# An antibody Fv against a DUF4399 domain-containing protein

Target, a DUF4399 domain-containing protein: MKTFMSRAALAGLMLGASMLASAADIPRTKAPEGASVFIVTPVNGDTVAKTFKVKFGVSDISLAPAGDQTPHTGHHHLLVDVDKLPAENMPIPADAQHIHFGKAQTETELTLAPGKHTLQLELGDKNHVPFDPPIVSEKITITVK

Starting antibody Fv: VH: QVQLQESGPGLVKPSETLSLTCTVSGFSLTINSIHWVRQAPGKGLEWLGVISGSGVIRYNTPFTSRLTISVDTSKNQFSLKLSSVTAADTAVYYCARFNPWYLDHWGQGTLVTVSS VL: EIVLTQSPDFQSVTPKEKVTITCRASQSLDFFLHWYQQKPDQSPKLLIKHISTLESGIPSRFSGSGSGTDFTLTINSLEAEDAATYYCQQLFDFPWTFGQGTKLEIK

The two are predicted to dock like this:
Amino acid sequence: MKTFMSRAALAGLMLGASMLASAADIPRTKAPEGASVFIVTPVNGDTVAKTFKVKFGVSDISLAPAGDQTPHTGHHHLLVDVDKLPAENMPIPADAQHIHFGKAQTETELTLAPGKHTLQLELGDKNHVPFDPPIVSEKITITVK
Amino acid sequence: QVQLQESGPGLVKPSETLSLTCTVSGFSLTINSIHWVRQAPGKGLEWLGVISGSGVIRYNTPFTSRLTISVDTSKNQFSLKLSSVTAADTAVYYCARFNPWYLDHWGQGTLVTVSS
Amino acid sequence: EIVLTQSPDFQSVTPKEKVTITCRASQSLDFFLHWYQQKPDQSPKLLIKHISTLESGIPSRFSGSGSGTDFTLTINSLEAEDAATYYCQQLFDFPWTFGQGTKLEIK
């Protein structure tokens, strides 16, 4: 049991175990033309308190809850201290550093230890998979007091 | 070889601060996060919060004013402090390793009783 | 917050029987649903991840299924060692929550 591939299923499952399928990609949703995502606040270089609000914005794409079948919609994933973007052919991870906003939320409070941290947004499609091409924000660096 | 071990006092007086340490080994603290979960006697599991090795912290809403979670990577230790405790905070406290997606390794748990 | 309601709360079962435990979510979870087993006086152990994928080392008599808001853990041909409390957990949205648990006893 090492390879897990399904065109209709959430391949995200045991693919995470260590499967090496052939080079065939998992189907991805095409990004709407001109779609973008950005962090409204904080801005690059800001100094923030230990707990602070992060606000998200989108352009030329609408937000919908995860699993919603509405065309041309996605939802936010906040990447905190993530160097490399998630693999494009798998669901975006859901953990402390890859925060999933499956109710189409547009803001959150975040608590970080003092020091420098990076923030970046990526939109996921209804199945939490990056769009084709990926819809990602610039990565910002902030300083937490 | 992943190991997690909770430690701390078994008895804490009301209104004082509960302090626990989770000592870990067998995995990188800079890659993995640690969750804290508790279980009152005869009750189900209650998620308290998480901290990543880089210091990303999230608390369950009811605990935001009383709970502090921290990490000391030089000691392979994660810490939990819960202030102003009452008898309702009596529970077995677990730390658990989060790999992306789920909690795959749990400590043995430590019982903390809040009593006079 | 997302509420997970398990059914039943408790079940007394006979070895070799097929046992079904359900977890109903207050909203769709997609594939962010996991199952844990907690034997008496032990810590929880990951049993099934992403609805239906068995964790390494878990016997094949365990299986998971479901989608949307309705999920099922099935134990085919129950063994005495399966006497435990079973919890579903969601990681779809913050805060991350557990179901209230289903306790199985062997008769």

The site centred on a target loop running from Pro91 to Gln97. Heavy-chain CDR-H3 lay against this loop, while CDR-H2 reached from it toward target Asp81 and the strand carrying Thr111. The light chain covered target His100, Lys103 and His128.

Nothing was measured in a laboratory: both the structures and the effects of mutations were computed. Residues are numbered sequentially along each chain, not by an antibody scheme. Each design was made from the best one so far, called the parent, and compared with it.

## CDR-H2 and contacts across the site

The first design combined heavy-chain Ser54Lys and Trp101Val. Ser54 had hydrogen-bonded to target Asp81, and Trp101 had rested along target Pro91, Ile92, Pro93 and Ala94. Predicted affinity fell, and no reliable binding arrangement emerged. Valine probably could not cover the loop as the broad indole ring had, although the lysine may also have contributed.

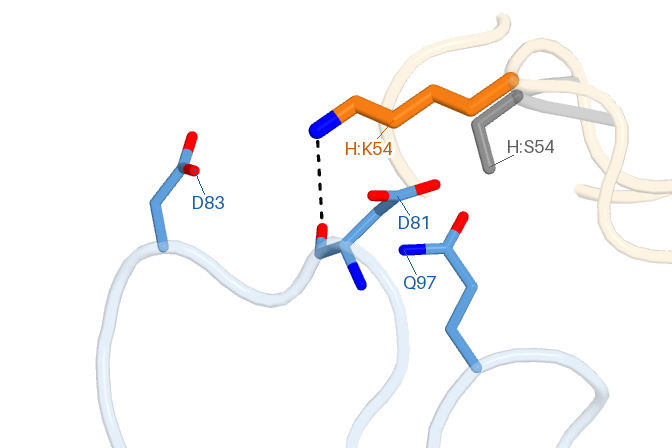
Heavy-chain Ser54Lys near target Asp81, Asp83 and Gln97, with the old side chain gray, the new one orange and target residues blue. Each close-up shows one of several predicted models, with close polar atoms joined by dashes; the text goes by what most predictions agree on, which may be fewer bonds.

The next design paired heavy-chain Ser52Ala with light-chain Asp30Glu. The serine had hydrogen-bonded to target Gln97, and the aspartate to target His128. The modelled interface deteriorated, leaving the antibody's placement uncertain. Removing a hydroxyl or lengthening an acidic side chain could each upset a hydrogen bond, and their effects could not be separated.

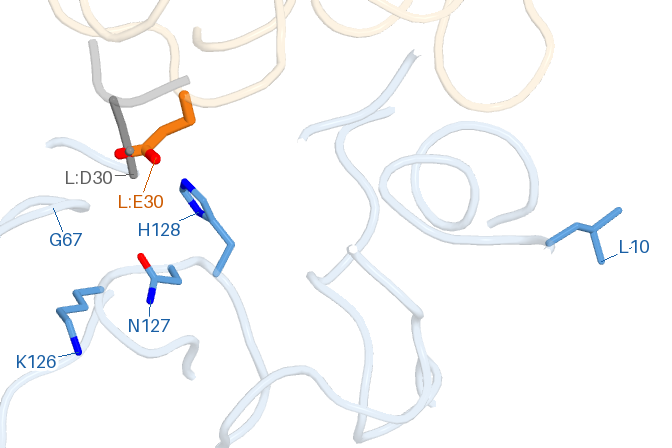
Light-chain Asp30Glu beside target Lys126, Asn127 and His128.

Heavy-chain Ile57Asn changed a residue that lay against target Thr111 and shared a backbone hydrogen bond with it. Predicted affinity dropped, and the complex could not be modelled with confidence. Isoleucine favors an extended backbone, so it may have supported this pairing better than asparagine.

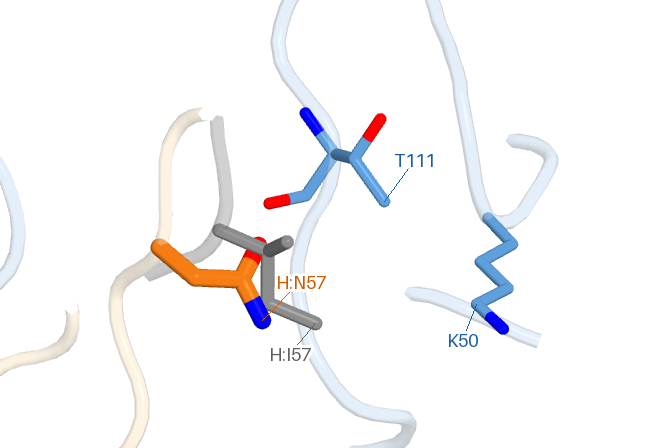
Heavy-chain Ile57Asn with target Lys50 and Thr111.

Heavy-chain Ser54Thr added a methyl group to the serine that bonded to target Asp81. The modelled interface improved, and this design became the parent. Threonine kept the Asp81 contacts and also hydrogen-bonded to target Gln97. Its branched side chain may have held the hydroxyl in a more useful orientation.

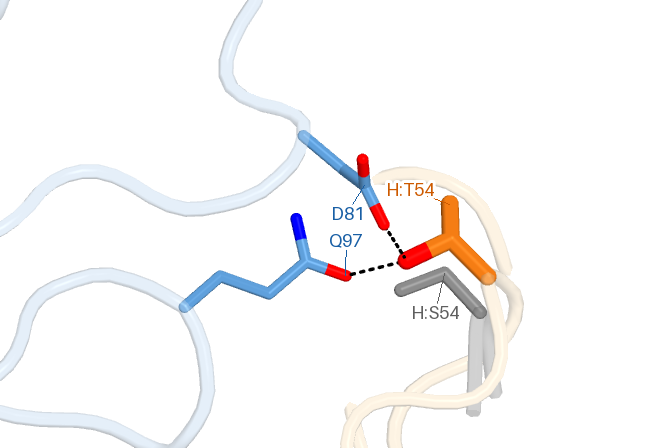
Heavy-chain Ser54Thr with target Asp81 and Gln97.

Heavy-chain Val56Leu enlarged a side chain nestled against target Val80, Gln97 and Leu112. Predicted affinity fell sharply, with no dependable model of the complex. Since both residues are hydrophobic, the likely problem was shape: leucine reaches farther and branches at a different carbon.

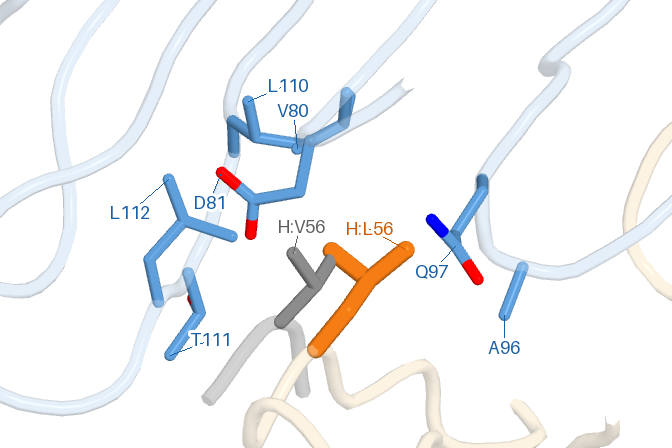
Heavy-chain Val56Leu among target Val80, Ala96, Gln97 and Leu112.

## The light-chain loops

Light-chain Asp93Arg reversed the charge of a CDR-L3 residue that formed a salt bridge with target Lys103. The modelled interface deteriorated severely, and the antibody could no longer be placed reliably. Arginine would remove the attraction and set a positive charge near the lysine, a plausible cause of the loss.

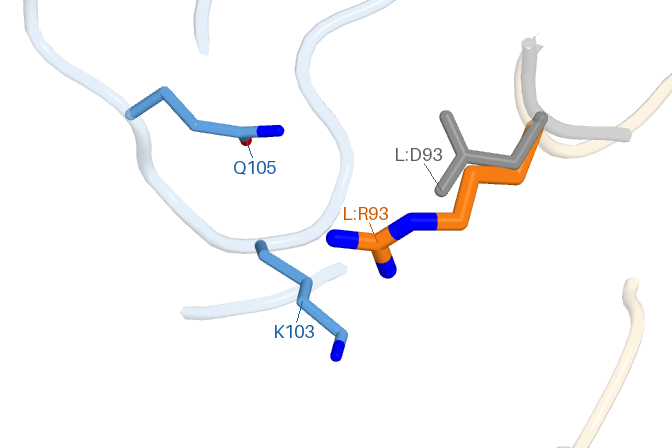
Light-chain Asp93Arg near target Lys103 and Gln105.

In the same loop, light-chain Leu91Asn replaced a residue that only grazed target Ala94. Predicted affinity rose, and the mutation was carried forward. Asparagine also made only marginal contact with Ala94, but the antibody shifted on the target, and light-chain Trp96 lost its packing against target Asp95. These contacts did not explain the gain.

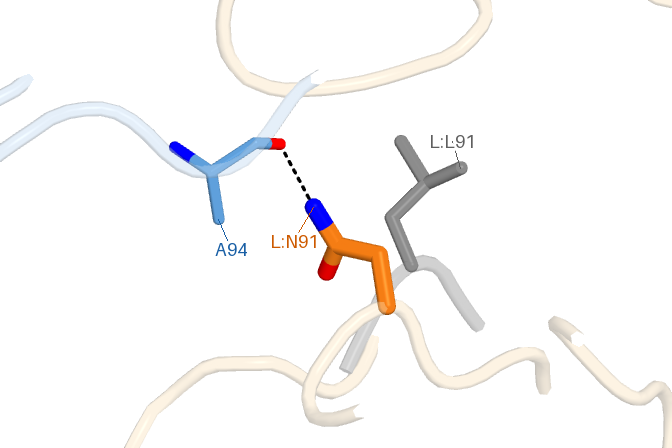
Light-chain Leu91Asn beside target Ala94.

Light-chain Phe32Leu exchanged a CDR-L1 ring that sat against target Ala94 and His128 for an aliphatic side chain. The result was a fall in predicted affinity. Leucine merely brushed target Ala94, His100 and His128, suggesting that the larger, flat ring was needed to fill this space.

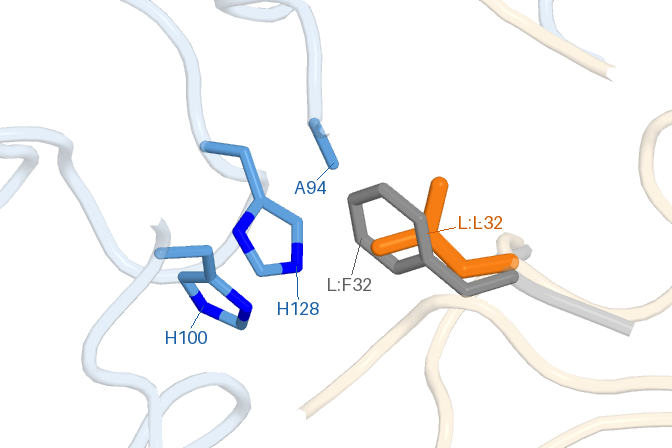
Light-chain Phe32Leu with target Ala94, His100 and His128.

## CDR-H2 along the target strands

Heavy-chain Ile57Gln altered the residue paired, backbone to backbone, with target Thr111. The modelled interface deteriorated. Glutamine retained both the hydrogen bond and the packing, so the contacts offered no explanation. Together with the asparagine result, this suggested a preference for a hydrophobic, beta-branched side chain over a polar amide.

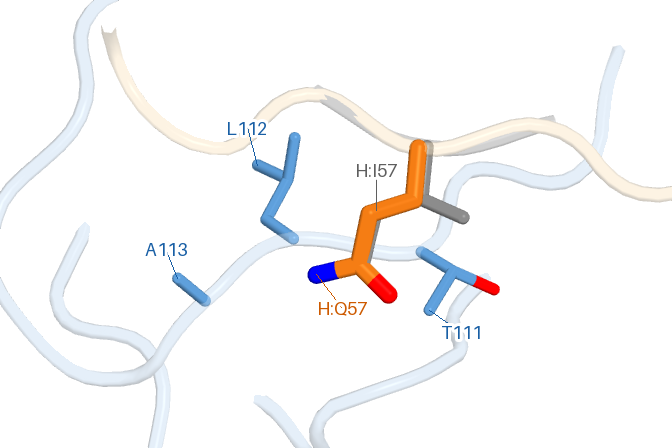
Heavy-chain Ile57Gln alongside target Thr111, Leu112 and Ala113.

Heavy-chain Val56Ser put a small polar residue where valine touched target Val80, Gln97 and Leu112. Predicted affinity declined. Serine instead contacted target Ala96 and hydrogen-bonded to its backbone, while heavy-chain Arg58 came to rest on target Ile99. These gains apparently did not repay the lost nonpolar packing. With leucine also disfavored, the position seemed to need both valine's compact shape and its hydrophobicity.

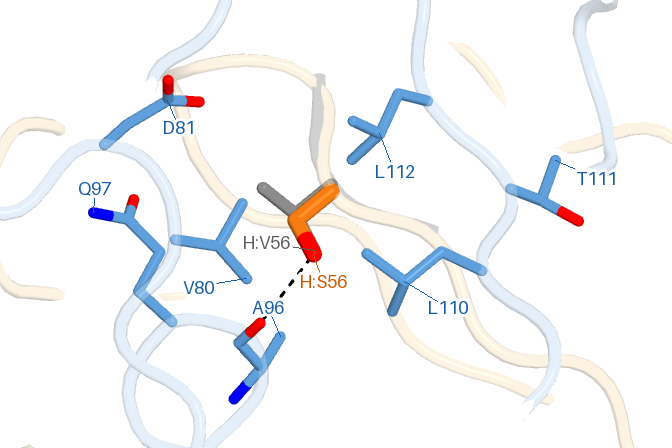
Heavy-chain Val56Ser among target Val80, Ala96, Gln97 and Leu112.

Heavy-chain Arg58Phe replaced an arginine that, in the parent, only skimmed target Ile99, Thr108 and Glu109. The modelled interface improved, giving a new parent. Phenylalanine settled against Ile99. Elsewhere, light-chain Phe32 gained contact with target His100, and heavy-chain Val56 lost its packing against target Gln97. A rigid nonpolar ring probably suited the isoleucine surface better than a flexible charged chain.

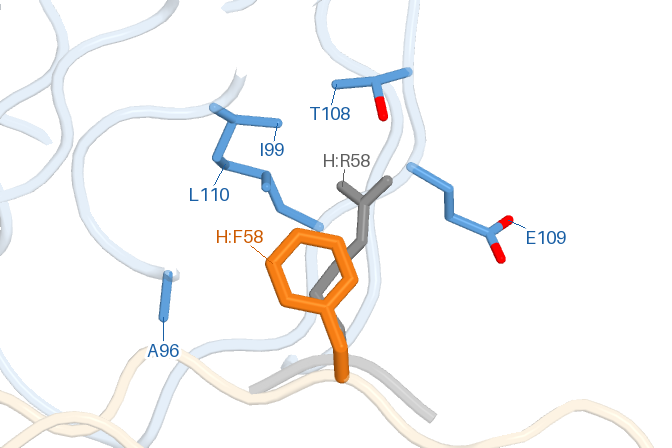
Heavy-chain Arg58Phe near target Ala96, Ile99, Thr108 and Glu109.

Heavy-chain Gly55Ser added a side chain where glycine made a backbone hydrogen bond with target Ala113. Predicted affinity fell steeply. The bond disappeared, and serine scarcely reached target Leu112 and Ala113. Heavy-chain Ile57 also lost its bond and packing with target Thr111, although heavy-chain Val56 regained target Gln97. Glycine may have allowed a backbone turn or close approach on which the neighboring pairing depended.

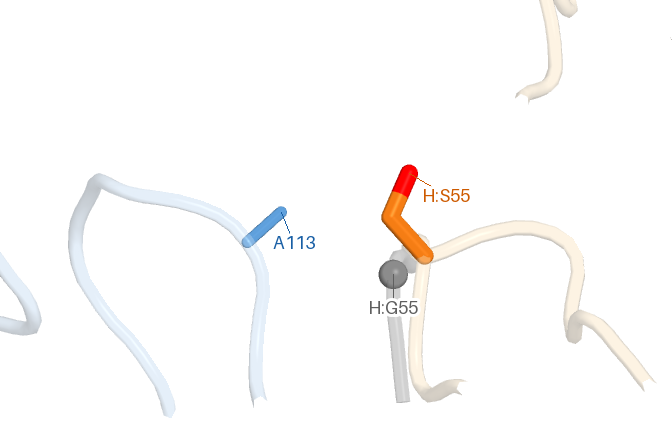
Heavy-chain Gly55Ser beside target Ala113.

## CDR-H3, CDR-H1 and the central target loop

Heavy-chain Pro100His changed a CDR-H3 residue that leaned on target Pro93. Predicted affinity rose, and the design became the parent. The histidine kept that contact, formed a backbone-to-backbone hydrogen bond with target Ala94 and hydrogen-bonded to target Asp95. Proline has neither a backbone NH nor a polar side chain, so the added bonding capacity was a likely source of the gain.

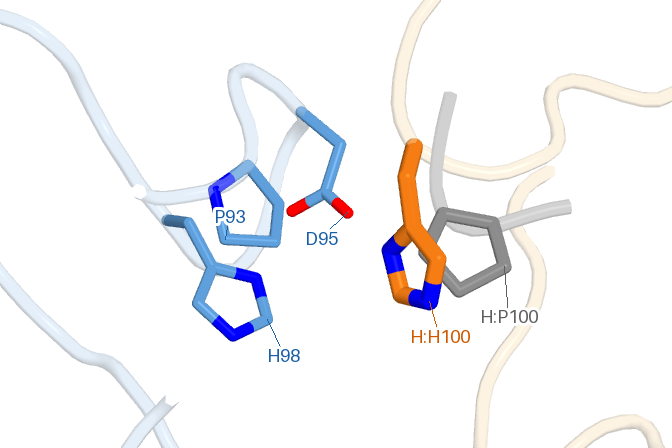
Heavy-chain Pro100His with target Pro93, Asp95 and His98.

Heavy-chain Thr30Ser and Phe98Asp came together. Thr30, in CDR-H1, had made glancing contact with target Gln97, while Phe98 had lain against target Ala94 and Asp95. The modelled interface improved, and both mutations were kept. Ser30 remained peripheral, and Asp98 sat close to the like charge of target Asp95, normally an unfavorable arrangement. Light-chain Phe94 gained packing against target Asp95 and Ala96, while heavy-chain Thr54 lost its bond to target Gln97. The new packing may have compensated, but the contacts gave no clear explanation, and neither mutation could be credited alone.

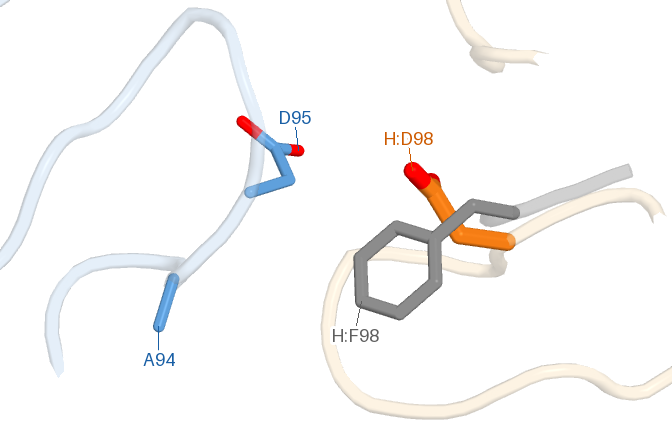
Heavy-chain Phe98Asp near target Ala94 and Asp95.

## The whole interface

That last design was the best overall: VH: QVQLQESGPGLVKPSETLSLTCTVSGFSLSINSIHWVRQAPGKGLEWLGVISGTGVIFYNTPFTSRLTISVDTSKNQFSLKLSSVTAADTAVYYCARDNHWYLDHWGQGTLVTVSS VL: EIVLTQSPDFQSVTPKEKVTITCRASQSLDFFLHWYQQKPDQSPKLLIKHISTLESGIPSRFSGSGSGTDFTLTINSLEAEDAATYYCQQNFDFPWTFGQGTKLEIK

It carried heavy-chain Thr30Ser, Ser54Thr, Arg58Phe, Phe98Asp and Pro100His, with light-chain Leu91Asn. Its predicted affinity was far above that of the start, and its interface was modelled with confidence. In this complex, light-chain Asn91 hydrogen-bonded to the backbone of target Ala94.

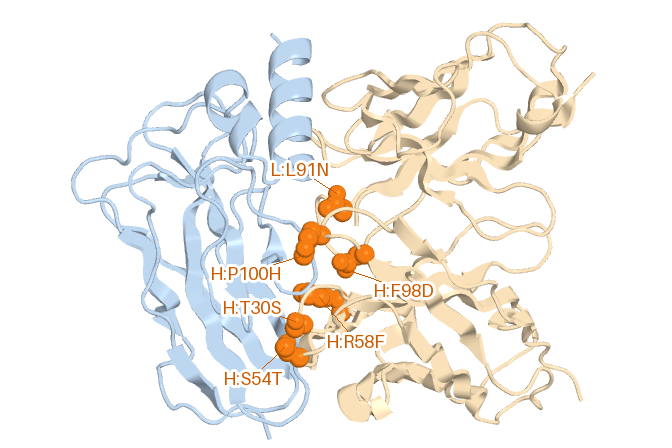
The final complex, with the target pale blue, the binder pale orange and side chains that differ from the start as orange spheres.

In heavy-chain CDR-H2, the predictions favored Gly55 and Ile57 for backbone pairing with target Ala113 and Thr111, and compact, nonpolar Val56 against target Val80 and Leu112. On either side, they favored threonine at 54, offering a hydroxyl to target Asp81, and an aromatic ring at 58 over target Ile99.

At the central target loop, they favored residues able to hydrogen-bond: histidine at heavy-chain 100 and asparagine at light-chain 91. The light chain also did best with a ring at 32, against target Ala94, His100 and His128, and a negative charge at 93, facing target Lys103. Heavy-chain Ser52 and Trp101 and light-chain Asp30 kept their contacts in the best design, but were varied only in pairs, as were heavy-chain 30 and 98, so their individual requirements remained uncertain.

The predictions argued most strongly against adding a side chain at heavy-chain 55, enlarging heavy-chain 56 or reversing the charge at light-chain 93. They also disfavored polar replacements at heavy-chain 56 and 57 and loss of the ring at light-chain 32.